# Editing a nanobody against a Parabacteroides DUF4248 protein

The starting design is a 118-residue nanobody (VHH), modelled with all three CDRs and part of its framework against a DUF4248 domain-containing protein from Parabacteroides.

Target sequence, possibly one domain of the protein: MEETRNYTRVWAFYELALCYFPESTPKVASEKLRRWINESGNLKDKLLALDWKPGKKLLTPRQSTCIFDHLGEP

Starting nanobody: QVQLVESGGGLVQPGGSLRLSCAASGFTLRNYNVNWYRQVPGQGLEWVTSINYRGSTDYADSVKGRFTVSRDNPKSTVSLQMNSLKPEDTGVYYCMAENVRNPDDKHWGQGTQVTVSS

Co-folded model of the target and the binder:
Amino acid sequence: MEETRNYTRVWAFYELALCYFPESTPKVASEKLRRWINESGNLKDKLLALDWKPGKKLLTPRQSTCIFDHLGEP
Amino acid sequence: QVQLVESGGGLVQPGGSLRLSCAASGFTLRNYNVNWYRQVPGQGLEWVTSINYRGSTDYADSVKGRFTVSRDNPKSTVSLQMNSLKPEDTGVYYCMAENVRNPDDKHWGQGTQVTVSS
């Protein structure tokens, strides 16, 4: 197996979404990840506290780490 | 048939304790993140706590230090230990399990009533 990814960086939203949903198109993966963020526990609130705004195309390292910690790494 | 079922609710005095259980049948919780919500009469759902499939936990500020969530994957259960209960903890408690690889694969329990009253 592999490989270790560098998760501590800036991510494009669609890029991170494709890690969770690699069988989807970028658009479909992004839609699924956005739904998941909205519906999973307190994840949306945690991201908003880290200055995330719905619709942003980039995630800061703290925002992406928050997602990985909450949902589990892809 | 796939089911997620809460149990352990009841009536308790302020300062008391209850332990809720969330049990899966027809599927295993191993690859699921589990969230607890509660419904207070006349209000929407309030998030209470989460435990992800790797065991990492998070808690609403209103319950930190009083509630502890844990999981037992071999038994396909998640437990919510509620200590130092207050009247404002009264509500219907729901667990929701979501698949870590498929957000459309969600299961909601039916809810269990918790009443904290003198």
């Amino acid at each position: 197996m592999e490989e270790t990814r560098n998760y501590t960086r800036v991510w494009a939203f669609y890029e991170l979404a494709l890690c969770y949903f690699p069988e989807s198109t970028p658009k479909v993966a992004s839609e699924k990840l956005r739904r998941w963020i909205n519906e999973s526990g307190n994840l949306k609130d945690k991201l908003l506290a880290l200055d995330w705004k719905p619709g942003k195309k980039l995630l800061t390292p703290r925002q992406s780490t928050c997602i990985f910690d909450h949902l589990g790494e892809p | 048939q796939v089911q997620l079922v809460e149990s352990g609710g009841g009536l308790v005095q302020p300062g008391g304790s209850l332990r809720l259980s969330c049990a899966a049948s027809g599927f295993t919780l191993r690859n699921y993140n589990v969230n607890w919500y509660r419904q207070v009469p006349g209000q929407g759902l309030e998030w209470v706590t989460s435990i992800n499939y790797r065991g990492s936990t998070d808690y609403a500020d209103s319950v930190k230090g009083r509630f502890t969530v844990s999981r037992d994957n071999p038994k396909s259960t998640v437990s919510l230990q509620m200590n130092s209960l207050k009247p404002e903890d009264t509500g219907v408690y729901y667990c929701m399990a979501e698949n870590v690889r498929n957000p459309d694969d969600k299961h909601w329990g039916q809810g269990t009533q918790v009443t904290v009253s003198s």

Numbering is sequential along each chain, with no antibody scheme. However plausible, all structures and binding effects here are computed, not measured.

CDR1 and CDR2 hydrogen-bond to the target's backbone at D69, L71 and E73, while binder D58 reaches target N42 and K46. Framework residues Y37 and W47 sit by the target loop around G41. CDR3 covers target F21 and W36 and forms salt bridges with R35 and E39. Each design is made from, and compared with, the best so far: the baseline.

## Y53L and D58T

As far as predicted binding goes, Y53L with D58T is strongly detrimental. In the baseline's CDR2, Y53 rests on target G72 and hydrogen-bonds to the E73 backbone, while D58 hydrogen-bonds to target N42 and pairs with K46. Losing either the ring or the charge could explain the result.

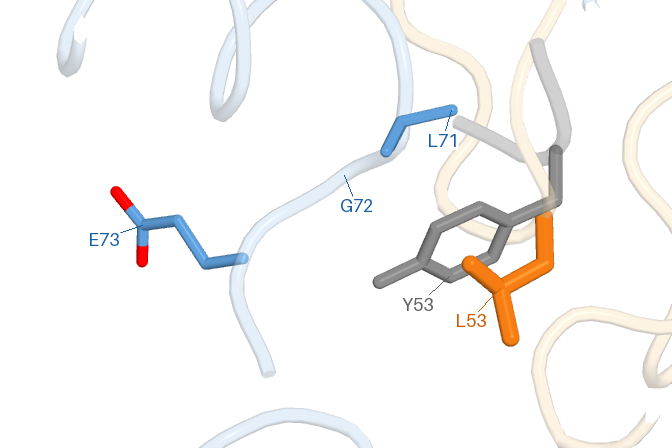
Y53L beside target L71, G72 and E73, with the old side chain gray, the new one orange and target residues blue. The close-ups each come from a single predicted structure, whose polar contacts are dashed; the description keeps to bonds found in a majority of the models.

## N52F and S56Y

The model gives N52F with S56Y severely impaired binding. Binder N52 hydrogen-bonds to the backbone of target D69, a residue that binder S56 only grazes. Two aromatic rings may crowd this part of CDR2, though there is no reliable pose to check.

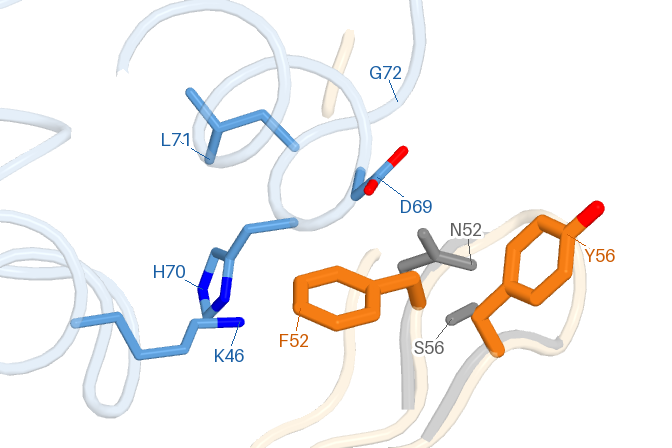
N52F and S56Y, overlaid on the baseline pose near target D69, H70 and L71.

## E98T and N99M

The computed effect of E98T with N99M on binding is negative. In CDR3, E98 hydrogen-bonds to target W36 and S40, while N99 hardly meets W36. Threonine may be too short to replace glutamate's contacts, but the methionine could also contribute.

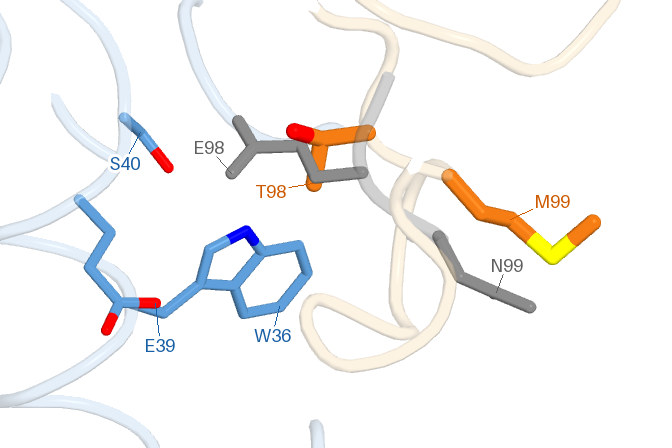
E98T and N99M with target W36, E39 and S40.

## R54P and E98W

R54P with E98W comes out favorable for predicted binding, and both edits enter the baseline. In CDR2, proline trades a salt bridge with target E73 for packing against G72. In CDR3, tryptophan gives up glutamate's hydrogen bonds and lies against target W36, S40 and L71.

Nearby, binder V100 and R101 gain contact with target Y20, and the V100 backbone hydrogen-bonds to target W36. In exchange, binder N35 loses its packing on target G41, and binder Y37 its hydrogen bonds to the E39 and G41 backbone. An aromatic ring plausibly suits the greasy W36/L71 patch, but neither edit is isolated.

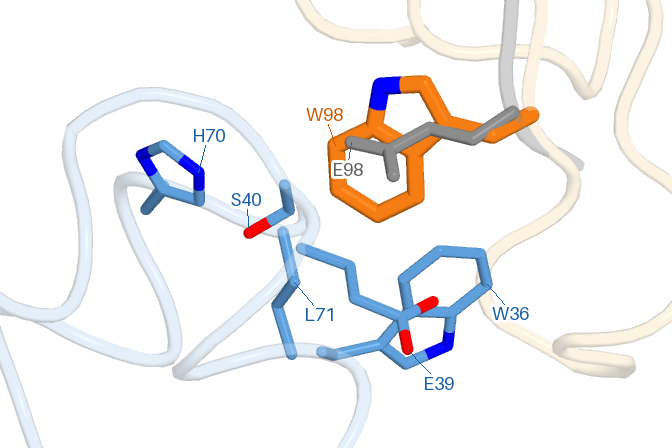
E98W among target W36, E39, S40, H70 and L71.

## N52H, W98L and K106V

Together, N52H, W98L and K106V are a large predicted regression from the baseline. They alter the binder's hydrogen-bonding partner for target D69, shrink the side chain against W36 and L71, and remove a CDR3 lysine that touches W36 and pairs with E39. That lysine also sits near the like-charged target R35, but any relief from repulsion seems outweighed.

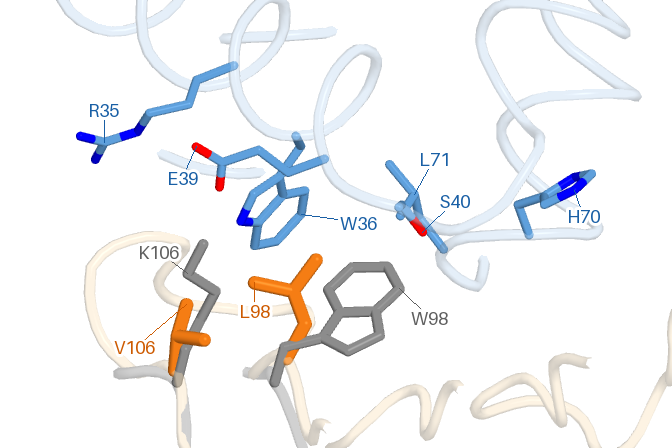
W98L and K106V with target R35, W36, E39 and L71.

## N99D, V100T and P103V

N99D, V100T and P103V are expected to make the nanobody bind far more weakly. In CDR3, V100 contacts target Y20 and L71, and P103 nestles against target F21, K32, R35 and W36. Added polarity at 99 and 100 may suit this largely hydrophobic surface poorly, and replacing proline could change the loop's shape. These effects can't be separated here.

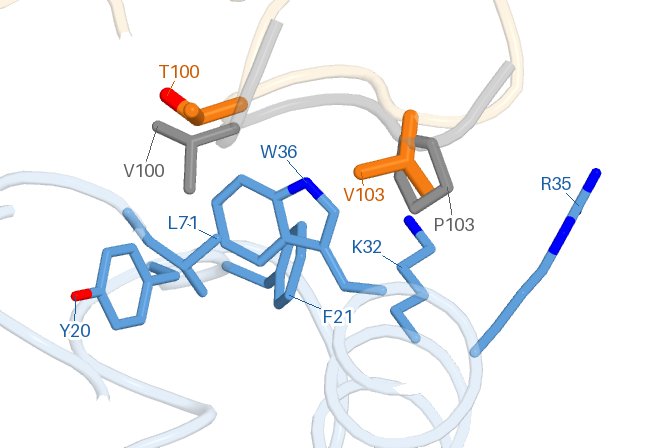
P103V and V100T with target Y20, F21, W36 and L71.

## S56L

For modelled binding, S56L alone is highly detrimental. The binder's serine only brushes target D69, so lost contacts don't explain this. Perhaps a bulky, nonpolar side chain is unwelcome beside that acidic residue.

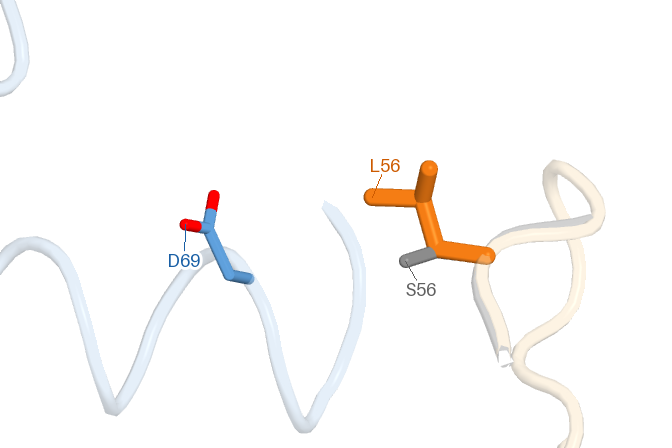
S56L, overlaid on the baseline pose beside target D69.

## D58Q

With D58Q, the model reports greatly impaired binding. Glutamine could in principle still hydrogen-bond to target N42, but it is longer than aspartate and cannot form the salt bridge with target K46. This single edit suggests that charge, reach or both matter here.

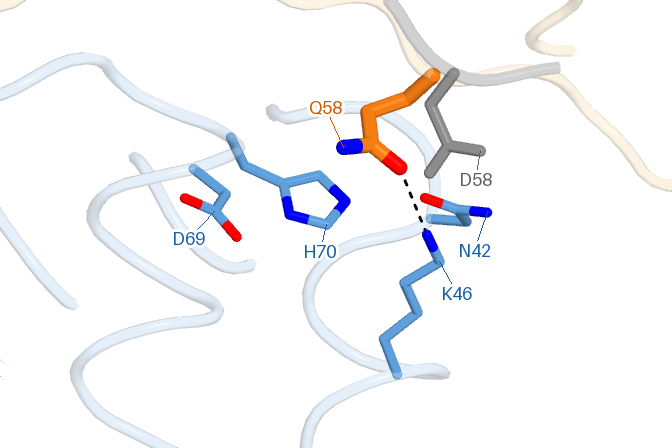
D58Q with target N42, K46, D69 and H70.

## M96K and P103E

The predicted effect of M96K with P103E is strongly negative. Binder M96 has only marginal contact with target E39, while P103 lies against target F21, K32, R35 and W36. The new charges look complementary on paper, yet no dependable pose emerges. The cost of burying them may exceed any gain from pairing.

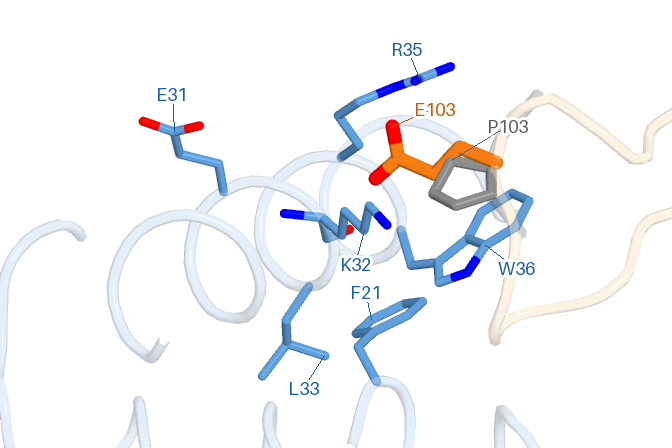
P103E, overlaid on the baseline pose near target F21, K32, R35 and W36.

## S56N, D58Y and W98R

S56N, D58Y and W98R are computed to be very unfavorable for binding. Tyrosine removes the charge facing target K46, and arginine puts a charge where tryptophan meets target W36 and L71. Either could be costly, so the result says little about asparagine near target D69.

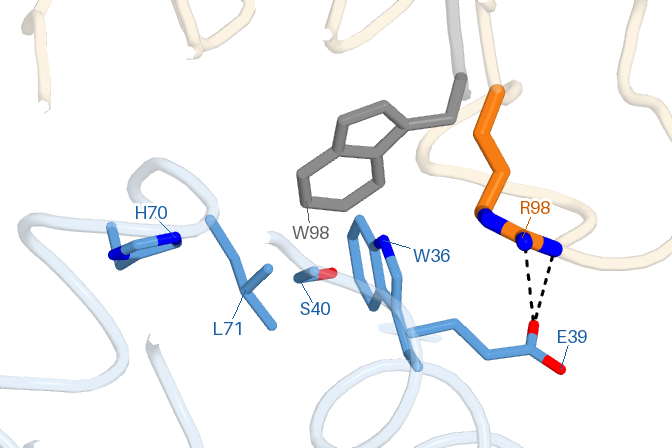
W98R with target W36, E39, S40 and L71.

## N33Y and D58E

N33Y with D58E is a big step back from the baseline in the model. N33, in CDR1, hydrogen-bonds to the backbone of target L71, and tyrosine may not fit there. Glutamate keeps the charge facing target K46 but is longer, and keeping that charge isn't enough in this pair.

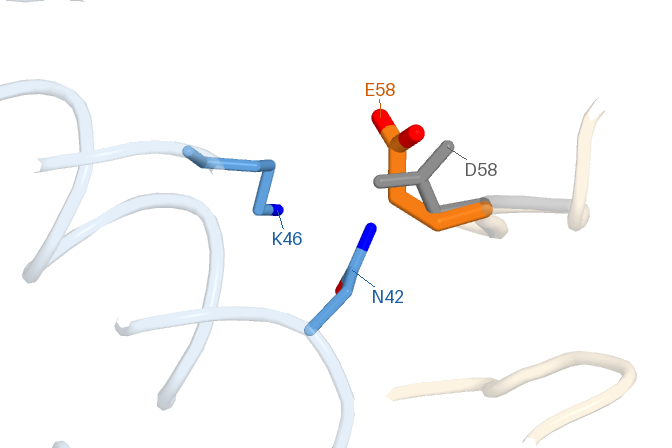
D58E, overlaid on the baseline pose beside target N42 and K46.

## W98R, P103V and D105L

W98R, P103V and D105L are predicted to leave a much weaker binder. Binder D105 has no lasting target contact, whereas W98 and P103 both touch target W36. Arginine at that hydrophobic patch is again a suspect, though three simultaneous CDR3 edits leave the cause open.

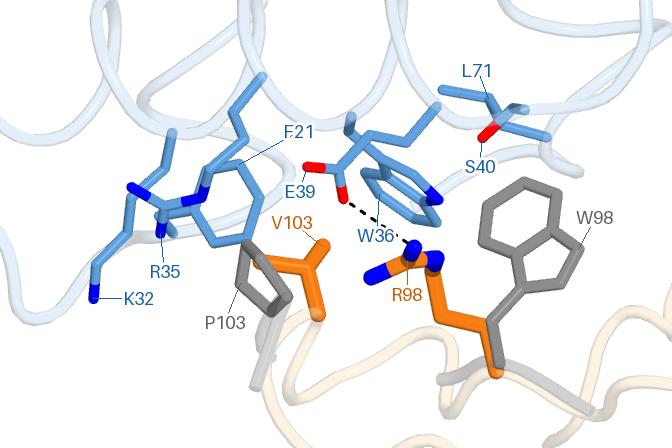
P103V and W98R with target F21, R35, W36 and L71.

## D58Y, W98R and R101Y

As far as computed binding goes, D58Y, W98R and R101Y are very detrimental. Binder R101 lies against target Y20 and P74, where a tyrosine seems chemically reasonable. Its effect may be masked by losing both the acid at 58 and the ring at 98.

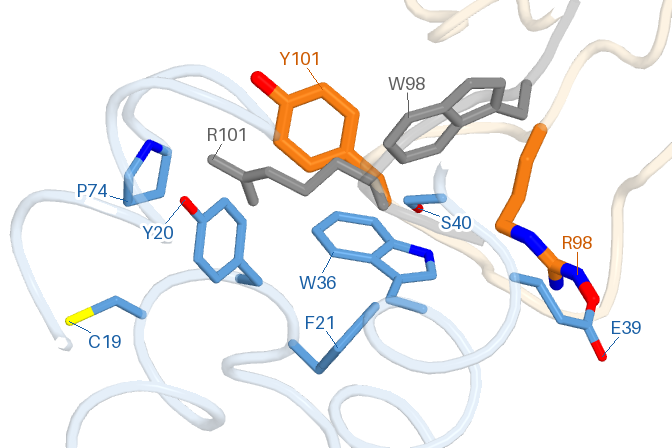
W98R and R101Y with target Y20, W36, S40 and P74.

## N52R

The model returns sharply impaired binding for N52R. The binder's asparagine offers a short hydrogen bond to the backbone of target D69. Arginine might seem attractive near an aspartate, but it is probably too long to reproduce that geometry.

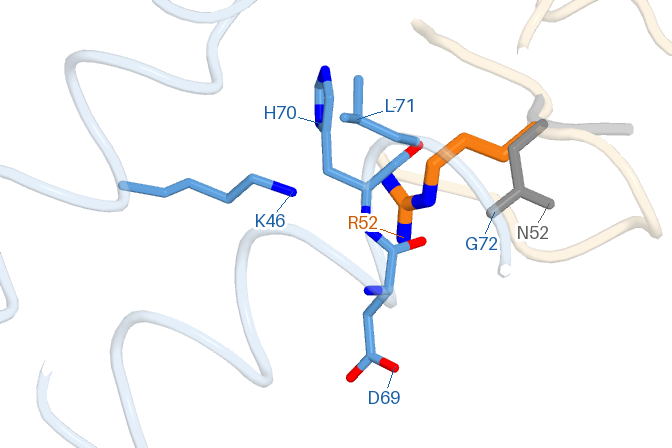
N52R, overlaid on the baseline pose near target K46, D69 and L71.

## Y53V

The modelled effect of Y53V on binding is strongly negative. Binder Y53 covers target G72 and hydrogen-bonds to the E73 backbone. Glycine leaves the main chain exposed, and a flat ring probably covers it better than a branched aliphatic group. That also fits the design containing Y53L.

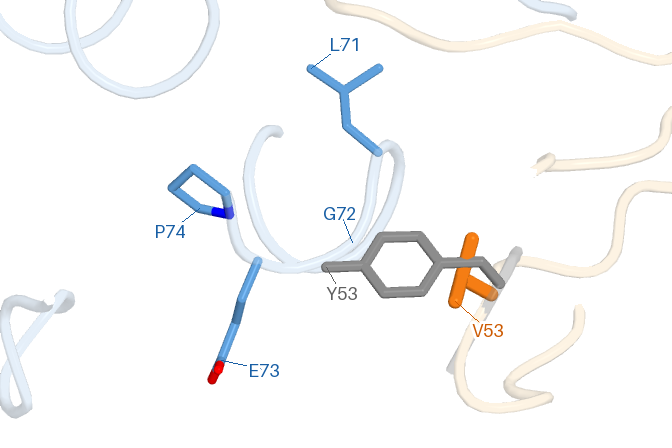
Y53V, overlaid on the baseline pose beside target L71, G72, E73 and P74.

## D58K and V100F

D58K with V100F is highly unfavorable for predicted binding. Lysine reverses the charge facing target K46, likely turning attraction into repulsion. Phenylalanine may also overfill valine's place against target Y20 and L71, but the model cannot place this design with confidence.

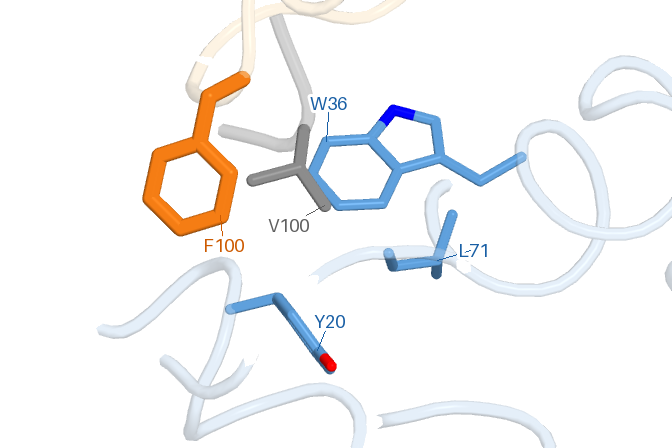
V100F with target Y20, W36 and L71.

## P54I, S56N and W98F

P54I, S56N and W98F are a predicted improvement on the baseline, and all three carry forward. Binder I54 keeps the contact with target G72, and N56 makes a hydrogen bond to the target D69 backbone that serine lacks. F98 meets the same target residues as tryptophan: W36, S40 and L71.

Binder Y37 also regains its hydrogen bonds to the backbone of target E39 and G41, and binder N35 gains one to target S40. The smaller ring may let the framework settle closer, although the credit belongs to the trio.

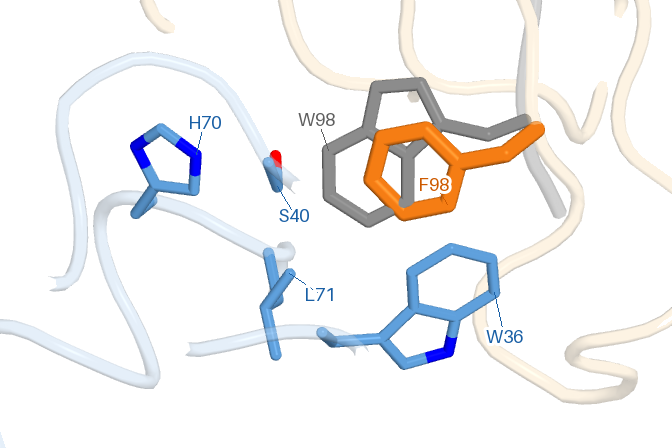
W98F with target W36, S40, H70 and L71.

## P103V

P103V alone is expected to make the nanobody bind more tightly, and it is kept. Valine touches target F21, K32, R35 and W36, as proline does. The backbone hydrogen bond to R35 disappears, as do binder D104's salt bridge with R35 and binder R101's packing on target Y20.

The contacts therefore don't explain the gain; a better hydrophobic fit or a less constrained CDR3 is possible. The earlier designs containing P103V may have suffered from their other edits or their different baseline.

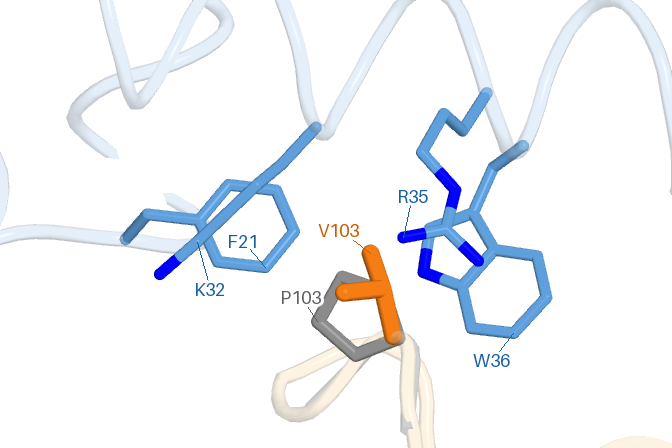
P103V with target F21, K32, R35 and W36.

## The resulting design

The best design carries R54I, S56N, E98F and P103V. It is predicted to bind far better than the start, with a confidently modelled interface.

Final nanobody: QVQLVESGGGLVQPGGSLRLSCAASGFTLRNYNVNWYRQVPGQGLEWVTSINYIGNTDYADSVKGRFTVSRDNPKSTVSLQMNSLKPEDTGVYYCMAFNVRNVDDKHWGQGTQVTVSS

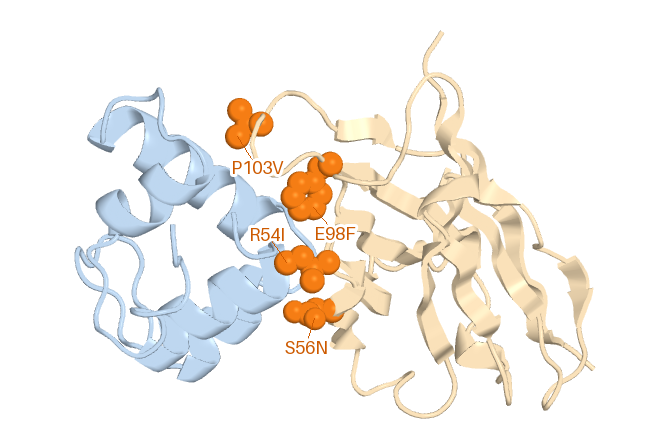
The whole final complex, with the target pale blue, the binder pale orange and side chains that differ from the start as orange spheres.

## What this target wants from a binder

The predictions favor a hydrophobic CDR3 face over target Y20, F21, W36 and L71, with an aromatic ring at binder position 98 and valines at 100 and 103. Of the retained edits, only P103V shows its benefit alone.

Around that patch, they favor keeping binder N52 for the target D69 backbone, Y53 over target G72, and D58 for target N42 and K46. A lone replacement at each of these is very costly in the model. The best design also has I54 against target G72 and E73, and a small polar residue at 56, although N56's hydrogen bond is not among the final contacts. Binder N33, N35, Y37, W47 and K106 complete the interface, but none is tested individually.

The predictions argue against leucine at 56, a long side chain at 52, and losing the ring at 53 or the aspartate at 58. More tentatively, because those edits come in groups, they disfavor arginine at 98, glutamate at 103 and replacing V100.